Recognition of an ASCH domain protein by a designed antibody

The starting design is an antibody Fv, a pair of heavy and light variable domains, set against an ASCH domain-containing protein from Actinomycetes. Residues are numbered sequentially along each chain, not by an antibody convention.

Target: MAYQETVVIRVNEVNPSWKQKDWLERGHQWWKASAARIIDCAELFVLDAKDRVMAVARVAGVEKDLDEGRGRISIIYREFTTEHELIGKTIRRPGSRNPVVYLRDIEVID

Starting design: VH: QVQLVQSGAEVKKPGASVKVSCKAFGYTSTFYFIHWVRQAPGQGLEWVGWIIMSGGSRRYAQKFQGRVTMTRDTSISTAYMELSRLRSDDTAVYYCARHLRIEDWAFDSWGQGTMVTVSS VL: DIQMTQSPSSVSASVGDRVTIACQASQYIEKYLNWYQQRPGKAPQLLIYKASTLQSGVPSRFSGSGSGTDFTLTINSLQPEDFATYYCQQDYNLIPTFGGGTKLEIK

Structure prediction before any mutation:
């Protein structure tokens, strides 16, 4: 069976007052990332600065910034849920300076 | 209180072009879609295409490929639809519409419509 | 493209009647089906989104149901202001399509 990647974006913020829509607003744009790779992802995870899952959304598309030519992208998301089982959990994120990573398997850590 | 205000009615000859504007008021986000939907007299609704205001990405219905161009000017919160090589069956009211939230794609705000009449 | 088939094309009814309008998609669209009301000479107005969620300000006599390919709009106690044309529209993907419309006329 083919494995599908999840696009995982870490936002450098910890904010207990933000709701999932606030995390998605902050986390869906503007990133240096591969549009081709993101479009093949089913889901977007937005993490806070402590790698806790703050929002989960369905990836529906990608917009490139046509005006600036800097290669930054925005993720078009379809739907999110406040009841995803992973929300609030800390997950293992590869040691990368890029806030955008791609995971085939999501590993919860304590 | 989002409002979409369109340019006025147009009368055109076959073969000409028309450019309709749609100005958004009361919207604070730059990331939103403007869709264009037309309705011929006595007929149903027909989607023409969309443009995303922030990055300028666009998609057109296959029927209009090659004849429609959608543009925008973010400094005045205005989207444009230009339809070329007009035919009599392009006579319609042209609406702009948007959805309030990026994740909810239902058209919750509509412009007043722009009548485009194509006649000899 | 996803084709939307709406029925009936017109219906005559009296104030107080219950009216049901059907919409069928050419493929599975989950719950991504919207309903609009259009009064003569006016732009369409959103009534229902995601098959069954009422838009803010819409009277509770309107309801929507269905998922997959078969959807209905129901008006439980028809009022004089409800005589209009109704459209279903799928937004399953970023290429929206509309049903052909149902004109609701006073009997």
């Amino acid at each position: 069976m083919a494995y599908q990647e999840t696009v995982v974006i870490r936002v450098n913020e910890v904010n207990p007052s933000w709701k999932q829509k606030d995390w998605l607003e902050r986390g869906h744009q503007w990133w240096k990332a591969s549009a081709a790779r993101i479009i093949d992802c089913a889901e977007l995870f937005v993490l806070d600065a402590k790698d806790r899952v703050m929002a989960v959304a369905r990836v529906a598309g990608v917009e490139k910034d046509l005006d600036e030519g800097r290669g930054r992208i925005s993720i078009i998301y379809r739907e999110f849920t406040t009841e995803h089982e992973l929300i609030g959990k800390t997950i293992r994120r590869p040691g990368s300076r890029n806030p955008v990573v791609y995971l085939r398997d999501i590993e919860v850590i304590d | 209180q989002v409002q979409l205000v369109q340019s006025g009615a147009e009368v055109k000859k076959p073969g000409a072009s028309v450019k309709v504007s749609c100005k958004a008021f009361g919207y604070t986000s730059t990331f939103y879609f403007i869709h264009w939907v037309r309705q011929a007299p006595g007929q149903g609704l027909e989607w023409v295409g969309w443009i995303i205001m922030s990055g300028g990405s666009r998609r057109y219905a296959q029927k209009f490929q090659g004849r429609v161009t959608m543009t925008r000017d973010t400094s005045i919160s205005t989207a444009y639809m230009e339809l070329s090589r007009l035919r009599s069956d392009d006579t319609a009211v042209y609406y702009c519409a948007r959805h309030l939230r990026i994740e909810d794609w239902a058209f919750d705000s509509w412009g007043q419509g722009t009548m485009v009449t194509v006649s000899s | 493209d996803i084709q939307m088939t709406q029925s009936p094309s017109s219906v005559s009814a009296s104030v107080g009647d219950r009216v049901t309008i059907a919409c069928q998609a050419s493929q599975y669209i989950e719950k991504y089906l919207n309903w609009y009301q259009q009064r003569p000479g006016k732009a369409p107005q959103l009534l229902i989104y995601k098959a069954s969620t009422l838009q803010s300000g819409v009277p509770s006599r309107f309801s929507g149901s269905g998922s997959g390919t078969d959807f209905t709009l129901t008006i439980n106690s028809l009022q004089p202001e409800d005589f209009a044309t109704y459209y279903c529209q799928q937004d399953y993907n970023l290429i929206p399509t509309f049903g052909g419309g149902t004109k609701l006329e006073i009997k």

The antibody sits across several target strands and the edge of a helix. Heavy Phe33 and light Leu94 meet target Ile76, while heavy Trp105 lies against target Ala60 and Arg78. The heavy CDR2 loop gathers around target Glu63, and the light chain forms salt bridges with target Arg58, Arg78 and Glu79. All structures and binding changes described here are computed predictions, not measurements.

1. The first design changes heavy isoleucine 52 to tyrosine, heavy tryptophan 105 to phenylalanine and light tyrosine 92 to leucine. The isoleucine rests on target Glu63, the tryptophan covers target Ala60 and Arg78, and the light tyrosine grazes that arginine. The predicted effect is strongly negative. No reliable pose emerges to show which mutation is responsible, and the starting design remains the current lead.

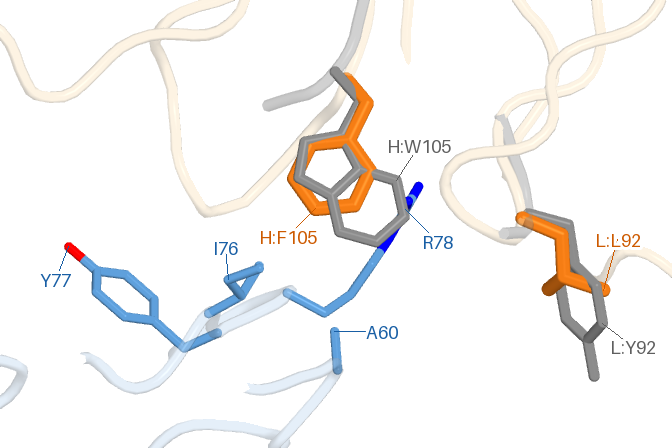
Heavy tryptophan 105 to phenylalanine and light tyrosine 92 to leucine are overlaid on the earlier pose, with old side chains gray, new ones orange, and target Ala60, Ile76, Tyr77 and Arg78 blue. Each close-up shows one of several predicted models, with close polar atoms joined by dashes; a bond that most other predictions lack is treated as absent in the text.

2. Heavy isoleucine 52 to tyrosine, beside target Glu63, is now paired with heavy arginine 101 to methionine. The arginine lies close to target Lys21, another positive charge. The pair is predicted to boost binding greatly, and this design becomes the current lead. Heavy Tyr52 hydrogen-bonds to target His28 and Gln29 and touches target Ile76, while heavy Met101 settles against target His28, Ile76 and Tyr77. Heavy Ser54 gains a hydrogen bond to target Gln29, although two backbone bonds to target Glu63 disappear. Replacing charge repulsion with nonpolar packing probably helps, as may the tyrosine's longer reach, but their contributions cannot be separated.

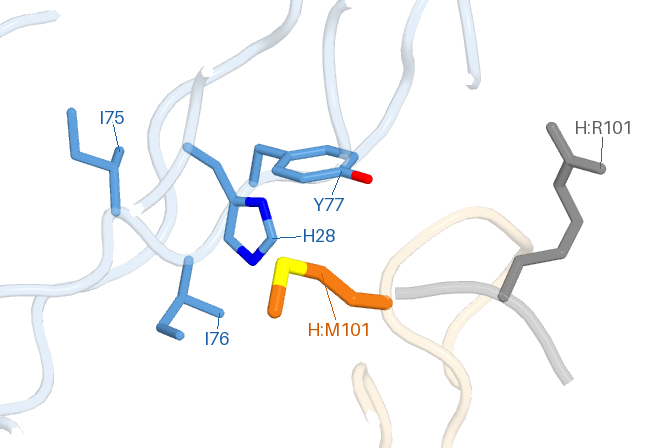
Heavy arginine 101 to methionine is shown near target His28, Ile76 and Tyr77, with the old binder overlaid on the new pose.

3. Heavy tryptophan 105 to phenylalanine is tried alone, where the tryptophan spans target Ala60, Ile76 and Arg78. The mutation is predicted to diminish binding and is set aside. The phenylalanine touches target Ala60, Tyr77 and Arg78 but misses Ile76, suggesting that in this setting the smaller ring covers the patch less well.

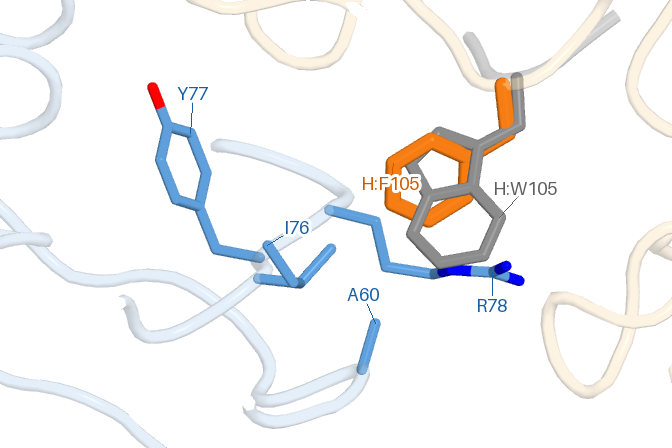
Heavy tryptophan 105 to phenylalanine is shown with target Ala60, Ile76, Tyr77 and Arg78.

4. This design combines three heavy mutations: tyrosine 52 to phenylalanine, serine 54 to lysine and tryptophan 105 to phenylalanine. The tyrosine hydrogen-bonds to target His28 and Gln29, the serine also bonds to that glutamine, and the tryptophan covers the patch around target Ala60. Together they are predicted to diminish binding sharply, so the current lead stands. The pose is uncertain, but losing two hydrogen-bonding hydroxyls may compound the cost of the smaller ring.

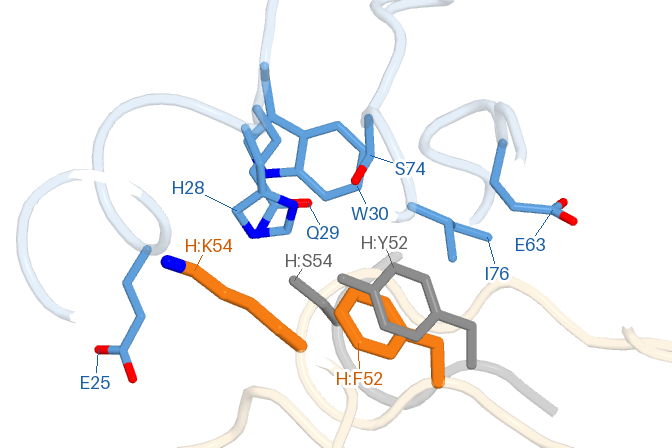
Heavy tyrosine 52 to phenylalanine and serine 54 to lysine appear near target His28, Gln29, Glu63 and Ile76.

5. Heavy phenylalanine 33 to valine and light leucine 94 to valine shorten two nonpolar side chains. The phenylalanine presses on target Ile76, while the leucine only brushes target Glu63 and Ile76. The predicted effect is large and negative, and neither is kept. No dependable pose is found, though the valines may be too short to enclose the target isoleucine.

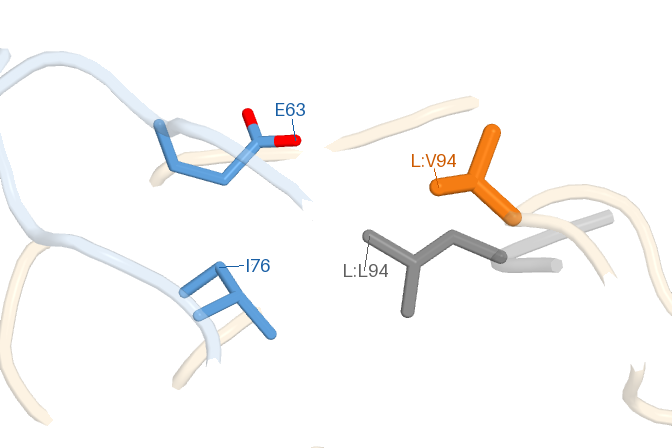
Light leucine 94 to valine is overlaid on the earlier pose beside target Glu63 and Ile76.

6. The heavy chain takes phenylalanine 31 to lysine, serine 54 to isoleucine and serine 57 to arginine. On the target, the phenylalanine contacts Glu25, His28 and Gln29, the first serine bonds to Gln29, and the second bonds to Glu63 and touches Leu66. This combination is predicted to diminish binding greatly and is dropped. Its placement is unresolved; added positive charge near acidic residues apparently cannot make up for the disruption.

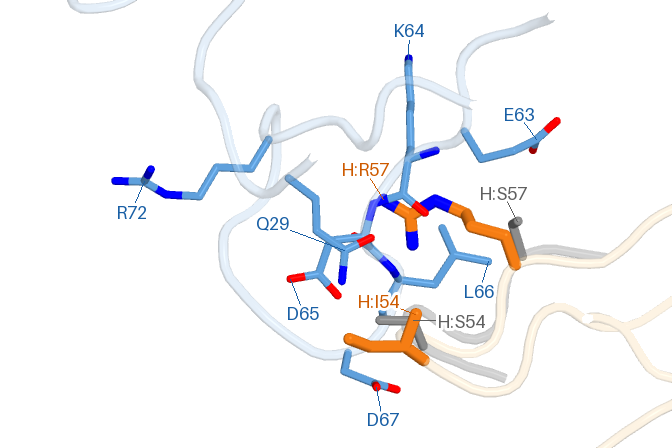
Heavy serine 57 to arginine and serine 54 to isoleucine are overlaid on the earlier pose near target Gln29, Glu63, Asp65 and Leu66.

7. Heavy phenylalanine 33 to valine returns with light lysine 50 to glutamine. The ring lies on target Ile76, and the lysine has only marginal contact with target Glu79. The predicted effect is strongly negative, leaving the current lead unchanged. There is no trustworthy pose, but the mutation shared with design 5 casts suspicion on losing the ring.

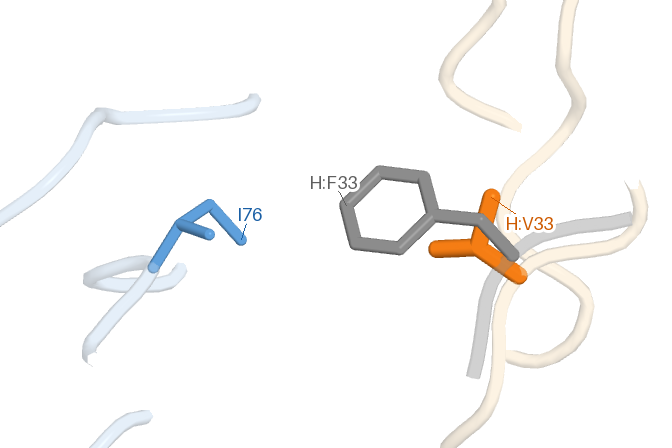
Heavy phenylalanine 33 to valine is overlaid on the earlier pose beside target Ile76.

8. Heavy serine 54 to methionine, heavy serine 57 to glycine and light tyrosine 32 to histidine come together. The serines bond to target Gln29 and Glu63 respectively, while the tyrosine bonds to target Arg58 and Glu79 and lies against target Arg78. The set is predicted to diminish binding severely and is discarded. The antibody cannot be placed with confidence, perhaps because both chains lose polar anchors at once.

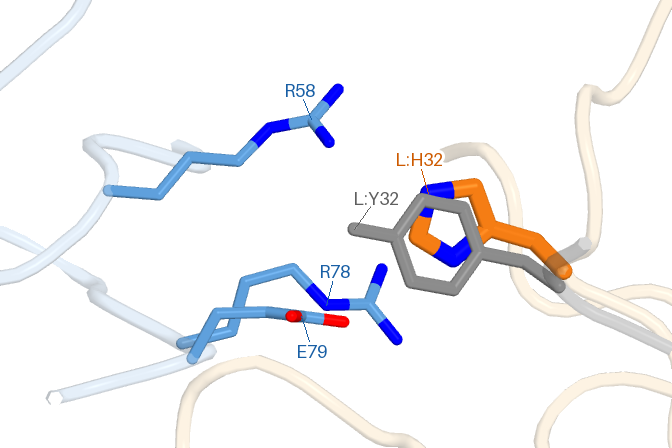
Light tyrosine 32 to histidine is overlaid on the earlier pose among target Arg58, Arg78 and Glu79.

9. Heavy serine 57 to isoleucine replaces a residue that hydrogen-bonds to target Glu63 and touches target Leu66. The predicted effect is positive, making this the current lead. The isoleucine fits against target Glu63, Asp65, Ser74 and Ile76. Nearby, heavy Trp50 reaches target Ile76 and the heavy Gly55 backbone bonds to target Glu68, while heavy Tyr52 lets go of target Gln29 and Ile76. Broader packing seems to outweigh the lost hydroxyl, since even charged residues offer carbon atoms for a nonpolar neighbor to cover.

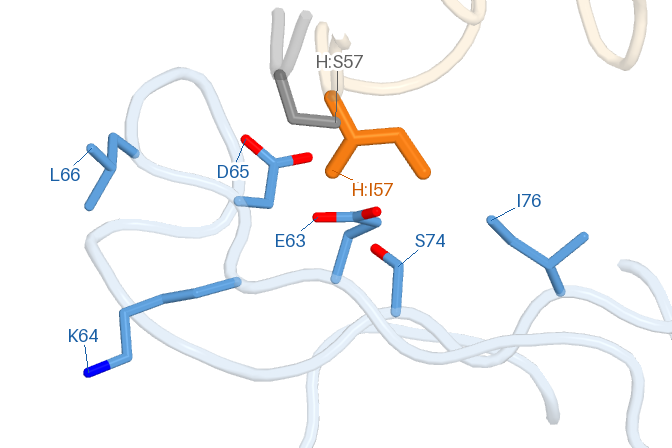
Heavy serine 57 to isoleucine is shown with target Glu63, Asp65, Ser74 and Ile76.

10. This design changes heavy glycine 56 to tyrosine, light tyrosine 32 to glutamine and light leucine 94 to aspartate. The glycine skims target Asp65 and Asp67, the tyrosine bonds to target Arg58 and Glu79, and the leucine meets target Ile76. The predicted effect is heavily negative, and none carries forward. With no reliable pose, plausible causes include the lost aromatic ring and a carboxylate placed against nonpolar surface.

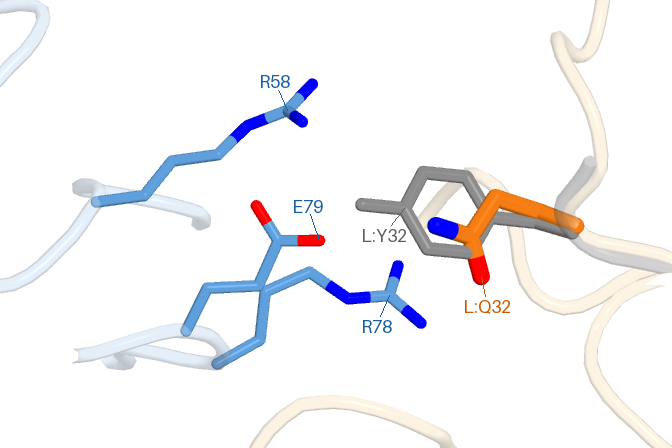
Light tyrosine 32 to glutamine is overlaid on the earlier pose among target Arg58, Arg78 and Glu79.

11. Heavy tyrosine 52 to threonine accompanies heavy methionine 101 to tryptophan and light leucine 94 to phenylalanine. The tyrosine bonds to target His28, the methionine contacts target Ile76 and Tyr77, and the leucine touches the same isoleucine. These mutations are predicted to diminish binding greatly, so the current lead holds. The geometry is uncertain, but threonine probably cannot reach the histidine, and two larger rings may crowd the interface.

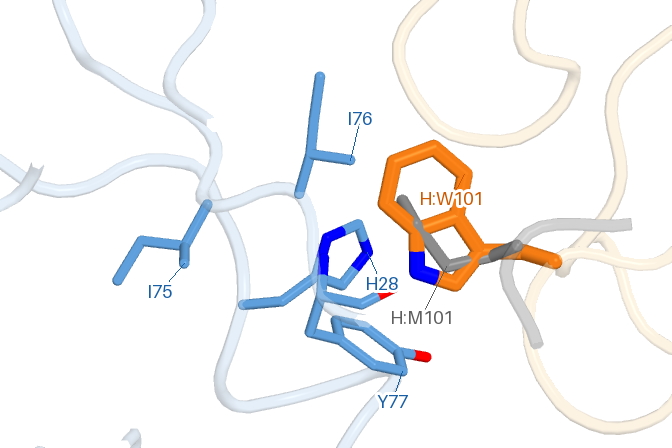
Heavy methionine 101 to tryptophan appears with target His28, Ile75, Ile76 and Tyr77.

12. Heavy tryptophan 105 to phenylalanine is combined with heavy aspartate 108 to histidine and light proline 96 to tryptophan. Of the old residues, only heavy Trp105 has steady contacts, with target Ala60, Ile76 and Arg78. The combination is predicted to boost binding, and all three enter the current lead. Heavy Phe105 keeps those partners, including the isoleucine it misses in design 3, while the other new residues make no lasting target contact. The contacts do not explain the gain. The accompanying mutations, or heavy Ile57 acquired since then, may help seat the smaller ring.

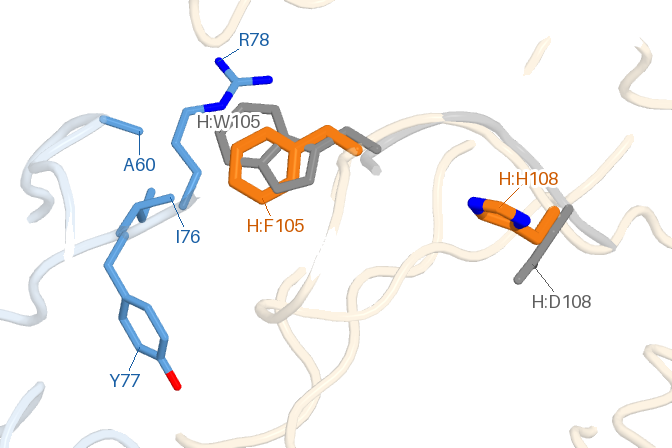
Heavy tryptophan 105 to phenylalanine and aspartate 108 to histidine are shown with target Ala60, Ile76, Tyr77 and Arg78.

13. Heavy isoleucine 57 to serine restores the original residue at a position touching target Glu63, Asp65, Ser74 and Ile76. The predicted effect is strongly negative, and isoleucine stays. Of those partners the serine retains only Glu63, and heavy Gly55 loses its bond to the backbone of target Glu68. As in design 9, the larger side chain appears both to fill space and to position its loop.

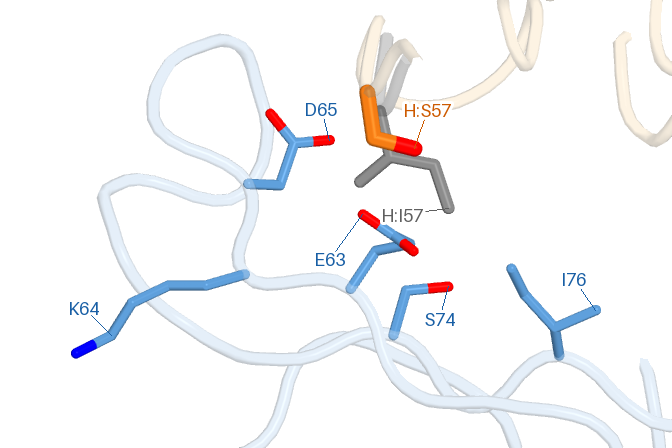
Heavy isoleucine 57 to serine is shown with target Glu63, Asp65, Ser74 and Ile76.

14. The light chain takes lysine 31 to phenylalanine and leucine 94 to tryptophan. The lysine just reaches target Glu79, and the leucine rests on target Ile76. The pair is predicted to diminish binding sharply and is not retained. No convincing pose results; the tryptophan may be too bulky, or the lysine's charge may matter despite its faint contact.

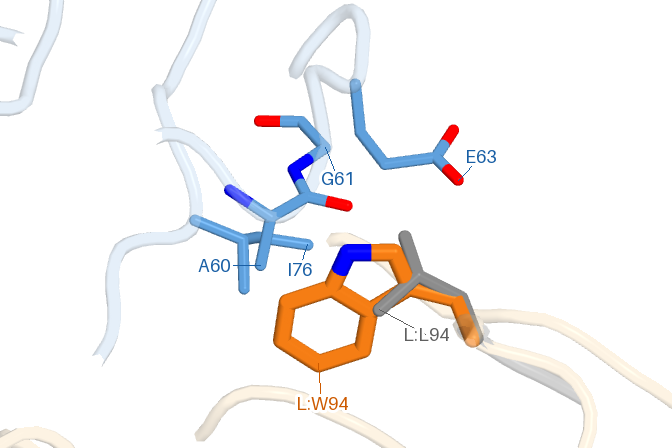
Light leucine 94 to tryptophan is overlaid on the earlier pose near target Ala60, Gly61, Glu63 and Ile76.

15. Heavy phenylalanine 33 to alanine and light leucine 94 to isoleucine alter two residues that meet target Ile76. The predicted effect is negative by a wide margin, and the current lead remains. Although the pose is unresolved, removing a whole ring seems a likelier cause than moving a branch point.

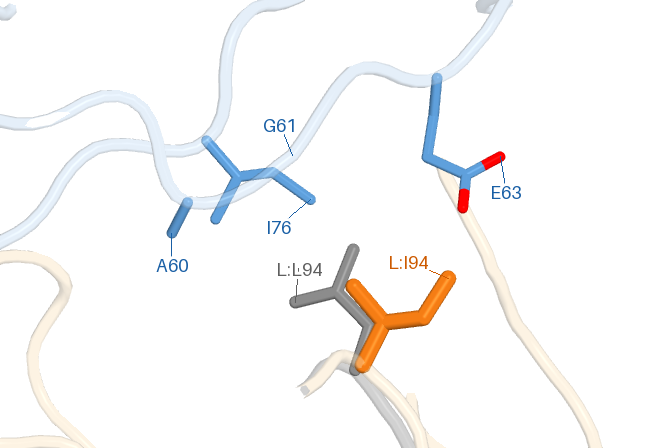
Light leucine 94 to isoleucine is overlaid on the earlier pose near target Ala60, Gly61, Glu63 and Ile76.

16. This design changes heavy glycine 56 to arginine, heavy arginine 59 to asparagine and light aspartate 91 to glutamate. The glycine grazes target Asp65 and Asp67, while the arginine and aspartate form salt bridges with target Glu63 and Arg78 respectively. The mutations are predicted to diminish binding greatly and are left out. Heavy Arg56 forms salt bridges with target Asp65, Asp67 and Glu68, and light Glu91 still holds target Arg78. However, heavy Asn59 makes no steady contact, and heavy Gly55 loses its bonds to target Glu68. The new charge pairs may not repay the lost salt bridge and a loop shape that glycine permits.

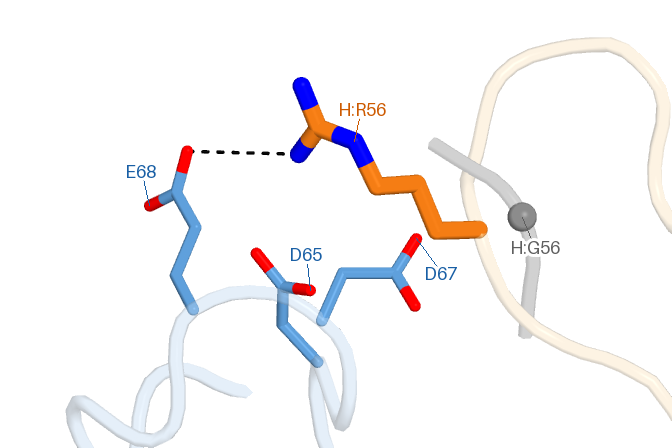
Heavy glycine 56 to arginine appears with target Asp65, Asp67 and Glu68.

Design 12 is the best overall and is predicted to bind far better than the start, with a confidently modelled interface. It carries heavy Tyr52, Ile57, Met101, Phe105 and His108, together with light Trp96.

Final design: VH: QVQLVQSGAEVKKPGASVKVSCKAFGYTSTFYFIHWVRQAPGQGLEWVGWIYMSGGIRRYAQKFQGRVTMTRDTSISTAYMELSRLRSDDTAVYYCARHLMIEDFAFHSWGQGTMVTVSS VL: DIQMTQSPSSVSASVGDRVTIACQASQYIEKYLNWYQQRPGKAPQLLIYKASTLQSGVPSRFSGSGSGTDFTLTINSLQPEDFATYYCQQDYNLIWTFGGGTKLEIK

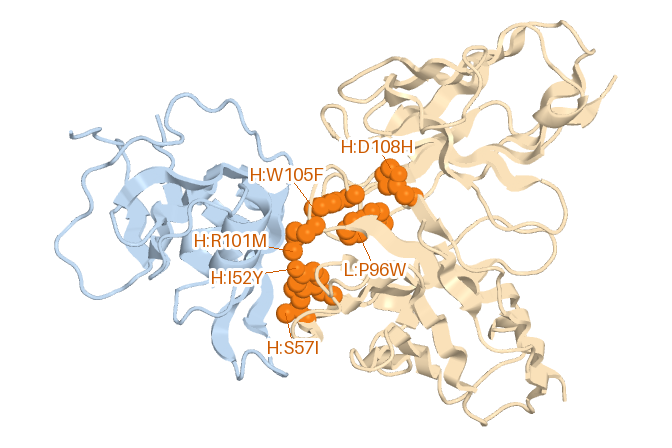
The final complex shows the target in pale blue and the antibody in pale orange, with side chains that differ from the start as orange spheres.

The predictions favor a close nonpolar enclosure around target Ile76, built from heavy Phe33, Trp50, Ile57, Met101 and Phe105 and light Leu94. Isoleucine over serine at heavy 57 has the clearest support, having been tested alone in both directions. Heavy 105 is aromatic throughout, but the preferred ring appears to depend on its surroundings.

Around this center, the favored design has matched polar partners. The hydroxyl-bearing heavy Tyr52 and Ser54 bond to target His28 and Gln29. Heavy Arg58, Arg59 and Arg72 meet the acidic stretch of target Glu63, Asp67 and Glu68, aided by the heavy Gly55 backbone. Light Glu30, Tyr32 and Asp91 engage target Arg58, Arg78 and Glu79.

The predictions argue against shrinking heavy Phe33, replacing light Tyr32 or Leu94, enlarging heavy Gly56, or leaving a positive charge at heavy 101 beside target Lys21, though each of these cautions rests on combined mutations. Overall, they favor extending the central packing while preserving the polar contacts around it.